# Fitting a helical minibinder to an HxlR family regulator

The site on this HxlR family transcriptional regulator from Deinococci poses a problem of mixed chemistry. Its helices present aliphatic and aromatic side chains, with polar and charged groups close by. A binder has to cover the nonpolar surface without stripping water from polar atoms that it cannot pair.

Target sequence: MHPAPPAFCPVYRAIGVLQEKWVLHIVRALLDGEKGFNELARAVGGCNSATLTQRLEHLEALALIAKRTEDSQGKLARSVYSLTPAGRELQGVIDAIGNWAREHLDEAPHAPAPLA

Starting minibinder, 86 residues: STIPERARARSEELIAAADFGTSLDRARQLIREGNEMMKQSARRLAELEAMGGDGQTERDADEMYRLFFFTLLAFIFLKKWLAANQ

Computed backbone of the complex, before any changes:
């Protein structure tokens, strides 16, 4: 089957977002709690700051994550990122990826960050 | 046909089945074939990464990375469709 232009193909549209490098890594990192920018950079690993900023802005524009300013007692305000309810629903996708990877990629259990 | 071309074609079949539906037997066939395509794609990606860093090899690896995840996500969504429809 040759794809038509996908105006109302929700699976096709979802994959367009999720296939971008680092996007699923960011979502996975935020599933266990909100994180500041530097915490995210460490959790994702291998993603430079400019790229991470761009991915976070895109995910925020899609309402999959939210950003808030954390009051840092008299010093620097920090941005803190969390999943929205819509973003949290991606847990099922993250779990399915992990299940497949565990079954088929366990010969290299600590795959390089770009692949994991 | 090349591994990237086959991965693209497989992914599009999986996505169409997940978006528009298919027969249960066809869905099960697509899932089996998708799993094999992902294994081939992962092996090819590992080969490209081991070859190291000329610019064309890096572009081929980036393409294979994207196609691997494109296929994997398509596979996951079709499995979800199958679970809902059997």
């Amino acid at each position: 089957m040759h794809p038509a232009p996908p105006a109302f193909c929700p699976v096709y549209r979802a994959i367009g977002v999720l296939q971008e490098k680092w996007v699923l890594h960011i979502v996975r990192a935020l599933l266990d709690g909100e994180k500041g920018f530097n915490e995210l950079a460490r959790a994702v690993g291998g993603c430079n700051s400019a790229t991470l900023t761009q991915r976070l802005e895109h995910l925020e524009a899609l309402a999959l994550i939210a950003k808030r300013t954390e009051d840092s007692q008299g010093k620097l305000a920090r941005s803190v990122y969390s999943l929205t309810p819509a973003g949290r629903e991606l847990q099922g996708v993250i779990d399915a990826i992990g299940n497949w990877a565990r079954e088929h990629l366990d010969e290299a259990p600590h795959a390089p960050a770009p692949l994991a | 046909s090349t591994i990237p071309e086959r991965a693209r074609a497989r992914s599009e079949e999986l996505i169409a089945a997940a978006d528009f539906g298919t027969s249960l037997d066809r869905a099960r066939q697509l899932i089996r074939e998708g799993n094999e395509m992902m294994k081939q794609s992962a092996r090819r990606l590992a080969e490209l990464e081991a070859m190291g860093g000329d610019g064309q090899t890096e572009r081929d690896a980036d393409e294979m990375y994207r196609l691997f995840f494109f296929t994997l996500l398509a596979f996951i969504f079709l499995k979800k469709w199958l679970a809902a429809n059997q």

In the starting complex, binder helix 1 lies against target Cys9, Val11, Tyr12 and Ile15. Helix 2 meets target Trp100, and helix 3 spans the surface between, reaching as far as target Lys21.

All structures and binding effects here are computed predictions, not measurements. Each mutant is made from the incumbent, the best design so far, and replaces it only by coming out ahead.

## 1. Glu12Asp

Glu12, on binder helix 1, has no lasting contact with the target. Shortening it is predicted to be tolerated, and the starting design remains the incumbent. Aspartate keeps the charge and is equally uninvolved, which probably explains the indifference.

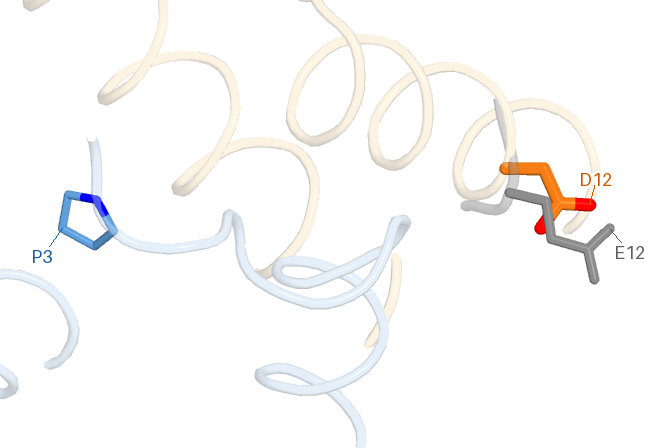
Glu12Asp is shown with target Pro3, in the colours used for all close-ups: old side chain gray, new one orange, target residues blue. Here and below, any dashes link polar atoms that lie close in one sampled model; the text follows the consensus of the predictions, so the two can differ.

## 2. Ile15Tyr + Arg66Asn

Binder Ile15 nestles against target Val11, Tyr12 and Ile15, while Arg66 on helix 3 grazes target Gln19. The mutant comes out far behind in the prediction. It cannot be placed reliably on the target, so its contacts are unknown. Tyrosine may be too bulky for the isoleucine's niche, but the two mutations cannot be judged separately.

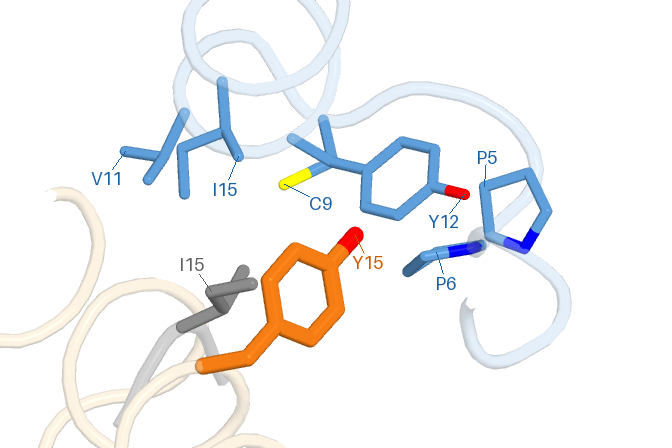
Ile15Tyr is shown with target Cys9, Val11, Tyr12 and Ile15.

## 3. Ala74Ile

Ala74, on binder helix 3, only brushes target Ile15. Isoleucine here is predicted to be damaging. No trustworthy bound arrangement emerges to explain why, though a branched side chain may crowd a space that suits a methyl group.

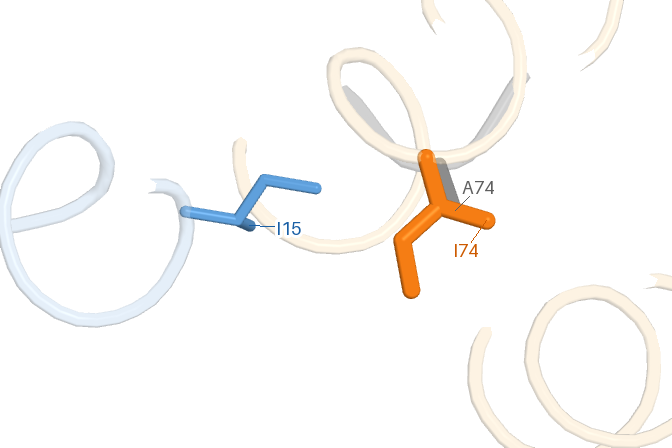
Ala74Ile appears beside target Ile15.

## 4. Met38Gly + Phe69Met

Met38 on binder helix 2 rests against target Trp100, and Phe69 on helix 3 makes glancing contact with target Leu115. This pair comes out far ahead in the prediction and becomes the incumbent.

Gly38 scarcely reaches Trp100, while Met69 lies against target Gln19. Binder Lys39 now meets target Trp100, binder Ala42 meets target Leu105, and binder Asp62 forms a salt bridge with target Lys21. Removing bulk plausibly lets both helices settle more closely, although neither mutation can be credited alone.

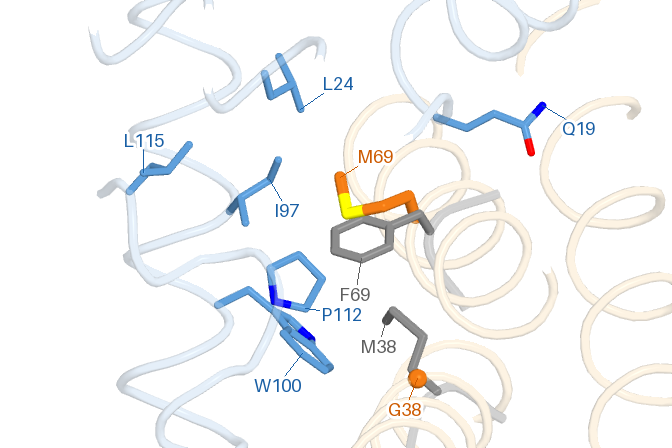
Met38Gly + Phe69Met is shown with target Gln19, Leu24, Ile97, Trp100 and Leu115.

## 5. Phe70Pro

Phe70, within binder helix 3, covers target Ile15 and Gln19. The substitution is predicted to be severely damaging. Proline keeps only the Gln19 contact. It also lacks the amide hydrogen that a helix needs, so backbone strain probably compounds the lost packing.

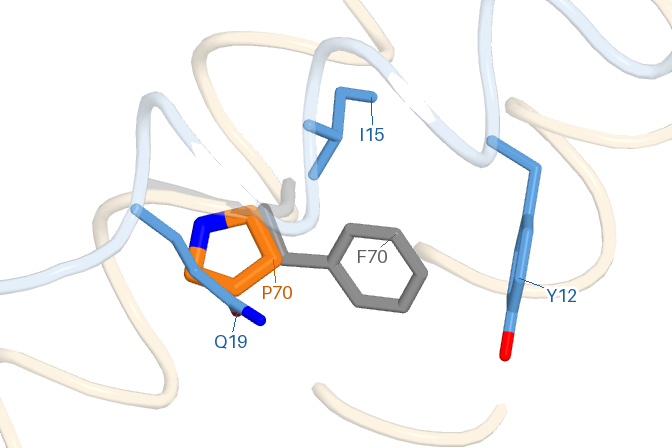
Target Tyr12, Ile15 and Gln19 accompany Phe70Pro.

## 6. Ala18Lys + Asp19Tyr

On binder helix 1, Ala18 touches target Val11. Its neighbour Asp19 contacts target Cys9 and Val11 and hydrogen-bonds to the backbone of Val11 and Tyr12. The prediction puts this mutant far behind.

Both new side chains keep the old packing partners, but the bond to Tyr12 disappears. Binder Phe20 also leaves Cys9, while binder Asn35 gains target His104. A small carboxylate suits the exposed backbone amides at the start of a target helix, and tyrosine is probably a poor substitute. The lysine may share the blame.

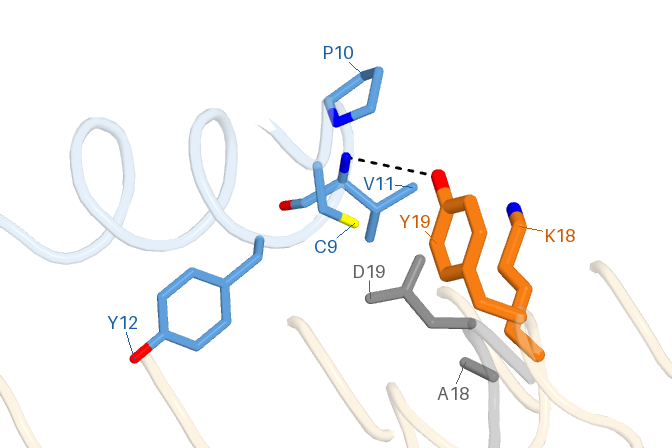
Ala18Lys + Asp19Tyr appears with target Cys9, Pro10, Val11 and Tyr12.

## 7. Leu72Trp

Leu72, on binder helix 3, sits against target Ile97 and Trp100. Tryptophan is predicted to be highly damaging, and no dependable complex results. A reasonable inference is that this central position has no room for an indole ring.

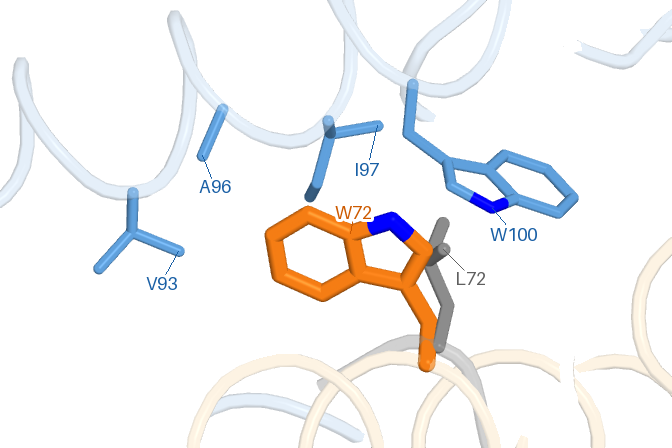
Leu72Trp is drawn with target Val93, Ala96, Ile97 and Trp100.

## 8. Tyr65Thr

Tyr65, on binder helix 3, lies along target Lys21 and His25. With threonine, the design comes out behind in the prediction.

The shorter residue holds no steady contact, and the salt bridge from binder Asp62 to Lys21 is lost. New contacts elsewhere, with target Leu18 and Gln19, apparently fail to compensate. The ring probably supplies reach and a flat surface for the lysine's hydrocarbon chain.

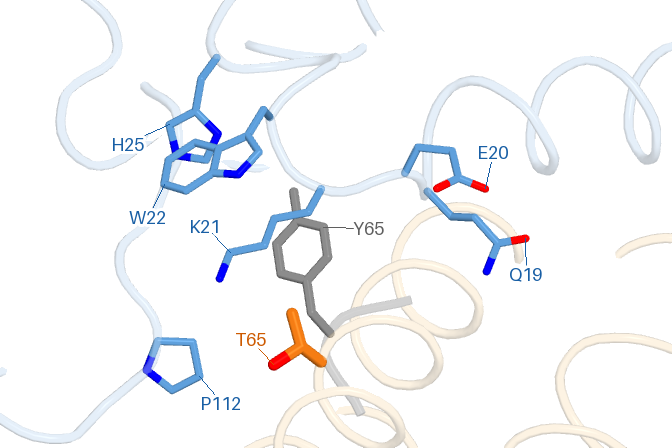
Tyr65Thr is shown with target Glu20, Lys21, Trp22 and His25.

## 9. Phe20Trp

Phe20, on binder helix 1, leans on target Cys9. Enlarging the ring is predicted to be damaging.

Tryptophan contacts target Ala4 instead. Binder Ala18 leaves target Val11 and binder Asp19 loses its backbone hydrogen bonds, although binder Asn35 gains target His104. The larger ring may pry this end of the helix out of position.

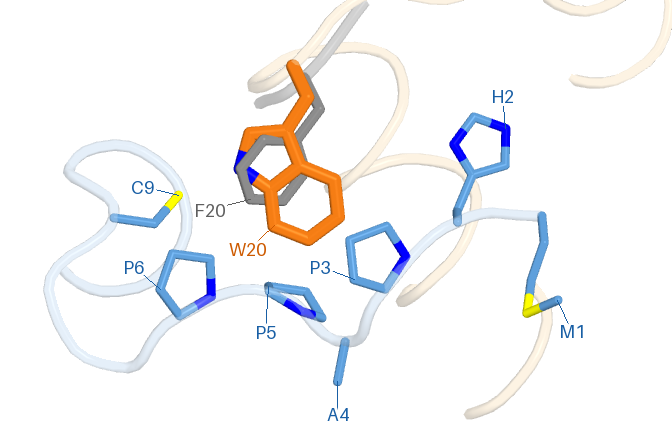
Phe20Trp appears with the target's N-terminal residues, including Ala4 and Cys9.

## 10. Phe75Ile

Phe75, on binder helix 3, contacts target Trp100. Isoleucine is predicted to be advantageous, and this mutant becomes the incumbent.

Ile75 still touches Trp100. Binder Asn35 gains target His104 and binder Leu73 gains target Gln19, while binder Leu72 loses target Ile97. A more compact hydrophobic group may let its neighbours fit better, so an aromatic target residue need not have an aromatic partner.

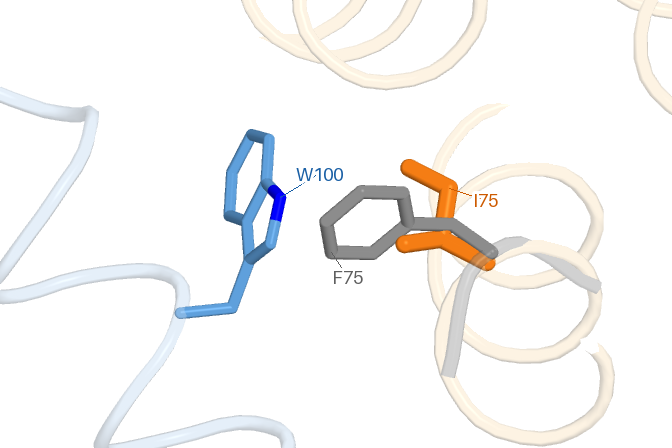
Phe75Ile is shown beside target Trp100.

## 11. Leu45Arg

Leu45, on binder helix 2, skims target Pro112. The mutant comes out level in the prediction and is not kept.

Arginine only brushes target Ala113 and Pro114, suggesting a permissive edge position. Binder Ala18 loses target Val11, and binder Asp19 loses its backbone hydrogen bonds. The contacts do not explain why these losses carry no evident cost.

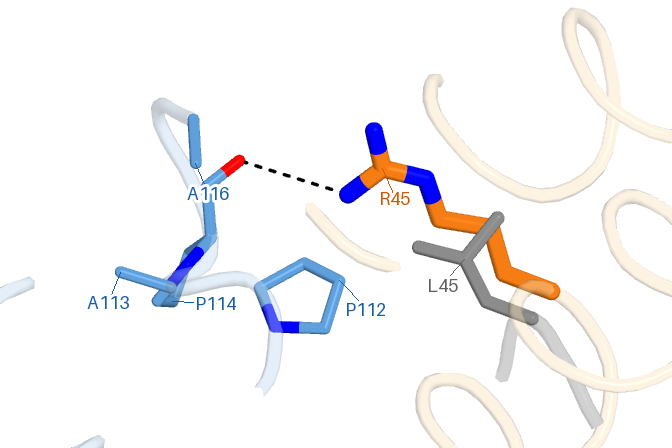
Target Pro112, Ala113, Pro114 and Ala116 are drawn with Leu45Arg.

## 12. Phe70Tyr + Phe77Tyr

Both phenylalanines on binder helix 3 touch target Ile15, and Phe77 also meets target Val11. Adding the hydroxyls is predicted to be tolerated, leaving the incumbent unchanged.

Tyr70 reaches target Gln19 as well as Ile15, while Tyr77 keeps only Val11. The binder shifts, and helix 1 loses some contact with target Cys9 and Val11. Gains and losses may cancel.

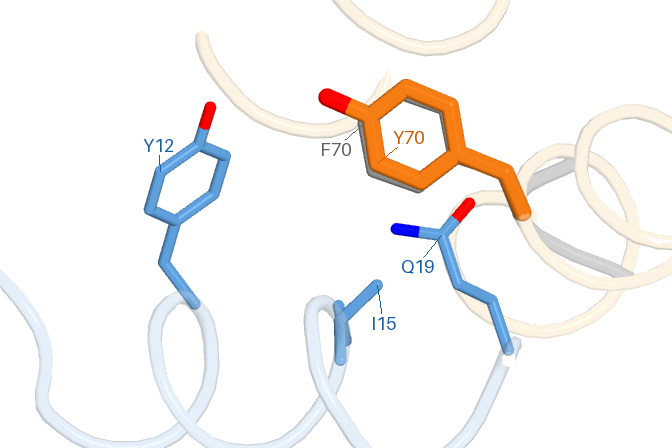
Phe70Tyr is shown with target Tyr12, Ile15 and Gln19.

## 13. Arg66Lys

In the incumbent, binder Arg66 lies against target Glu20 and forms a salt bridge with it. The prediction has lysine coming out even, so arginine stays. Lysine preserves the salt bridge, suggesting that either positive group serves.

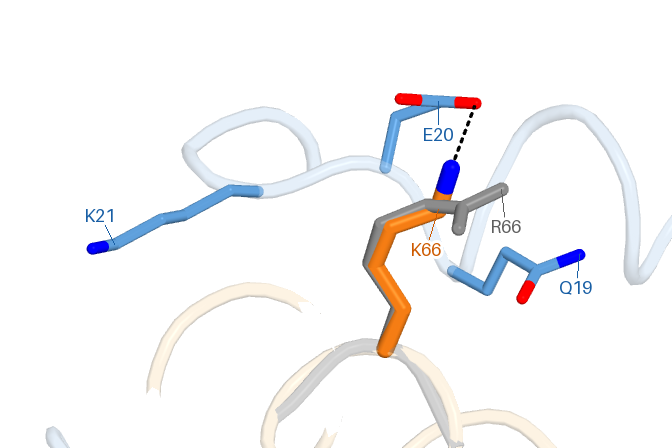
Arg66Lys appears with target Gln19, Glu20 and Lys21.

## 14. Lys79Gln

Lys79, on binder helix 3, has only marginal contact with target Trp100. Glutamine is predicted to be tolerated but is not carried forward. It makes no persistent contact, as befits a peripheral position. Helix 1 loses some packing and a hydrogen bond at target Val11, with no clear penalty.

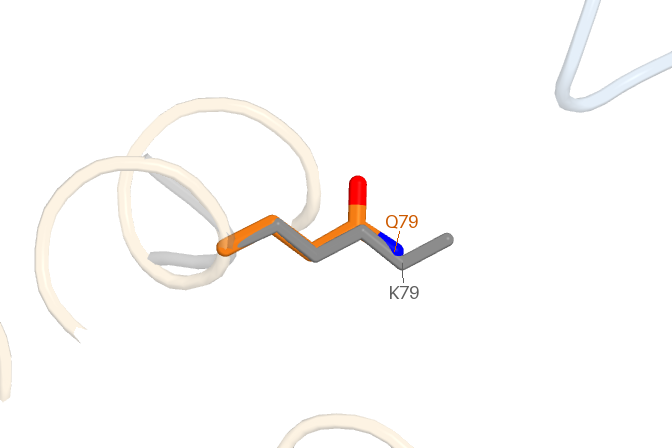
Lys79Gln is shown with the old binder laid onto the new pose, and no target residue is near enough to draw.

## 15. Phe70Arg

Binder Phe70 contacts only target Ile15 in the incumbent. Arginine comes out ahead in the prediction, giving a new incumbent.

Arg70 retains the Ile15 contact, lies along target Gln19 and hydrogen-bonds to it. Binder Arg66 also gains contact with Gln19. A hydrocarbon stem with a charged tip probably suits this boundary between nonpolar and polar surface.

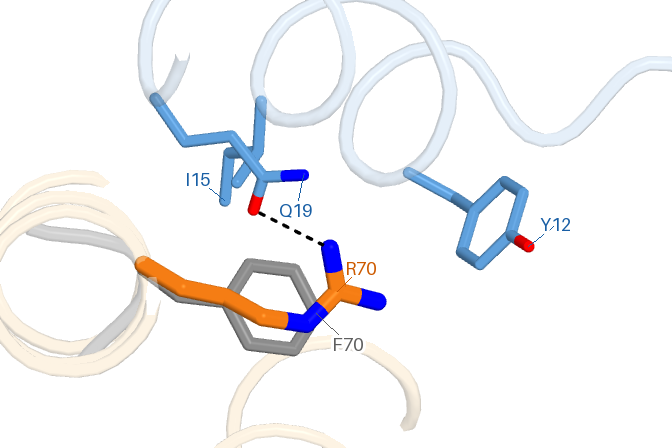
Phe70Arg is drawn with target Tyr12, Ile15 and Gln19.

## 16. Arg70Lys

Binder Arg70 spans target Ile15 and Gln19, with a hydrogen bond to the latter. Lysine is predicted to be tolerated, with no gain, so the incumbent stands.

Lys70 touches both residues but lacks the hydrogen bond. Binder Arg66 also loses its salt bridge, and binder Leu73 leaves Gln19. The advantage at position 70 therefore seems to come from a long, flexible, positive side chain more than from that particular bond.

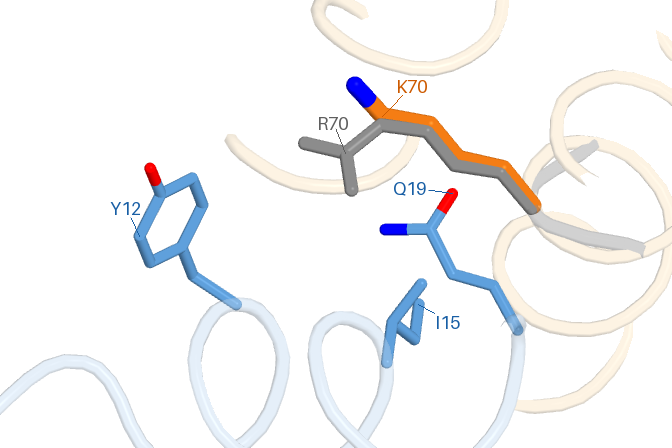
Target Tyr12, Ile15 and Gln19 accompany Arg70Lys.

## What this target wants from a binder

The best design carries Met38Gly + Phe69Met + Phe70Arg + Phe75Ile. It comes out far ahead of the start in the prediction, and its interface is modelled with confidence.

Final sequence: STIPERARARSEELIAAADFGTSLDRARQLIREGNEMGKQSARRLAELEAMGGDGQTERDADEMYRLFMRTLLAIIFLKKWLAANQ

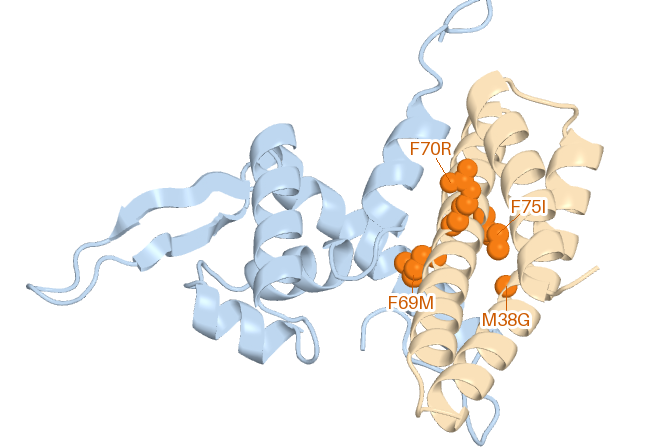
The whole final complex shows the target in pale blue and the binder in pale orange, with side chains that differ from the start as orange spheres.

The predictions favor a hydrophobic face of moderate bulk on binder helix 3. Met69, Leu72, Leu73, Ile75 and Ile76 cover target Ile15, Leu18, Gln19, Ala96, Ile97 and Trp100, flanked by binder Phe68 and Phe77. Isoleucine is preferred to phenylalanine at 75, and glycine at 38 with methionine at 69 is favored as a pair.

On helix 1, they favor keeping binder Ile15, Ala18, Asp19 and Phe20 against the patch around target Cys9 and Val11, although the aspartate's hydrogen bonds sometimes lapse without penalty. At the polar rim, they favor tyrosine at binder position 65, beside target Lys21 and His25, and arginine or lysine at 66 and 70, facing target Gln19 and Glu20. Binder positions 12, 45 and 79 accept the substitutions tried.

The predictions argue against proline at binder position 70, a short side chain at 65, and added bulk at 20, 72 or 74. Larger residues at 15, 18 and 19, and asparagine at 66, are also suspect, though that evidence comes only from double mutants.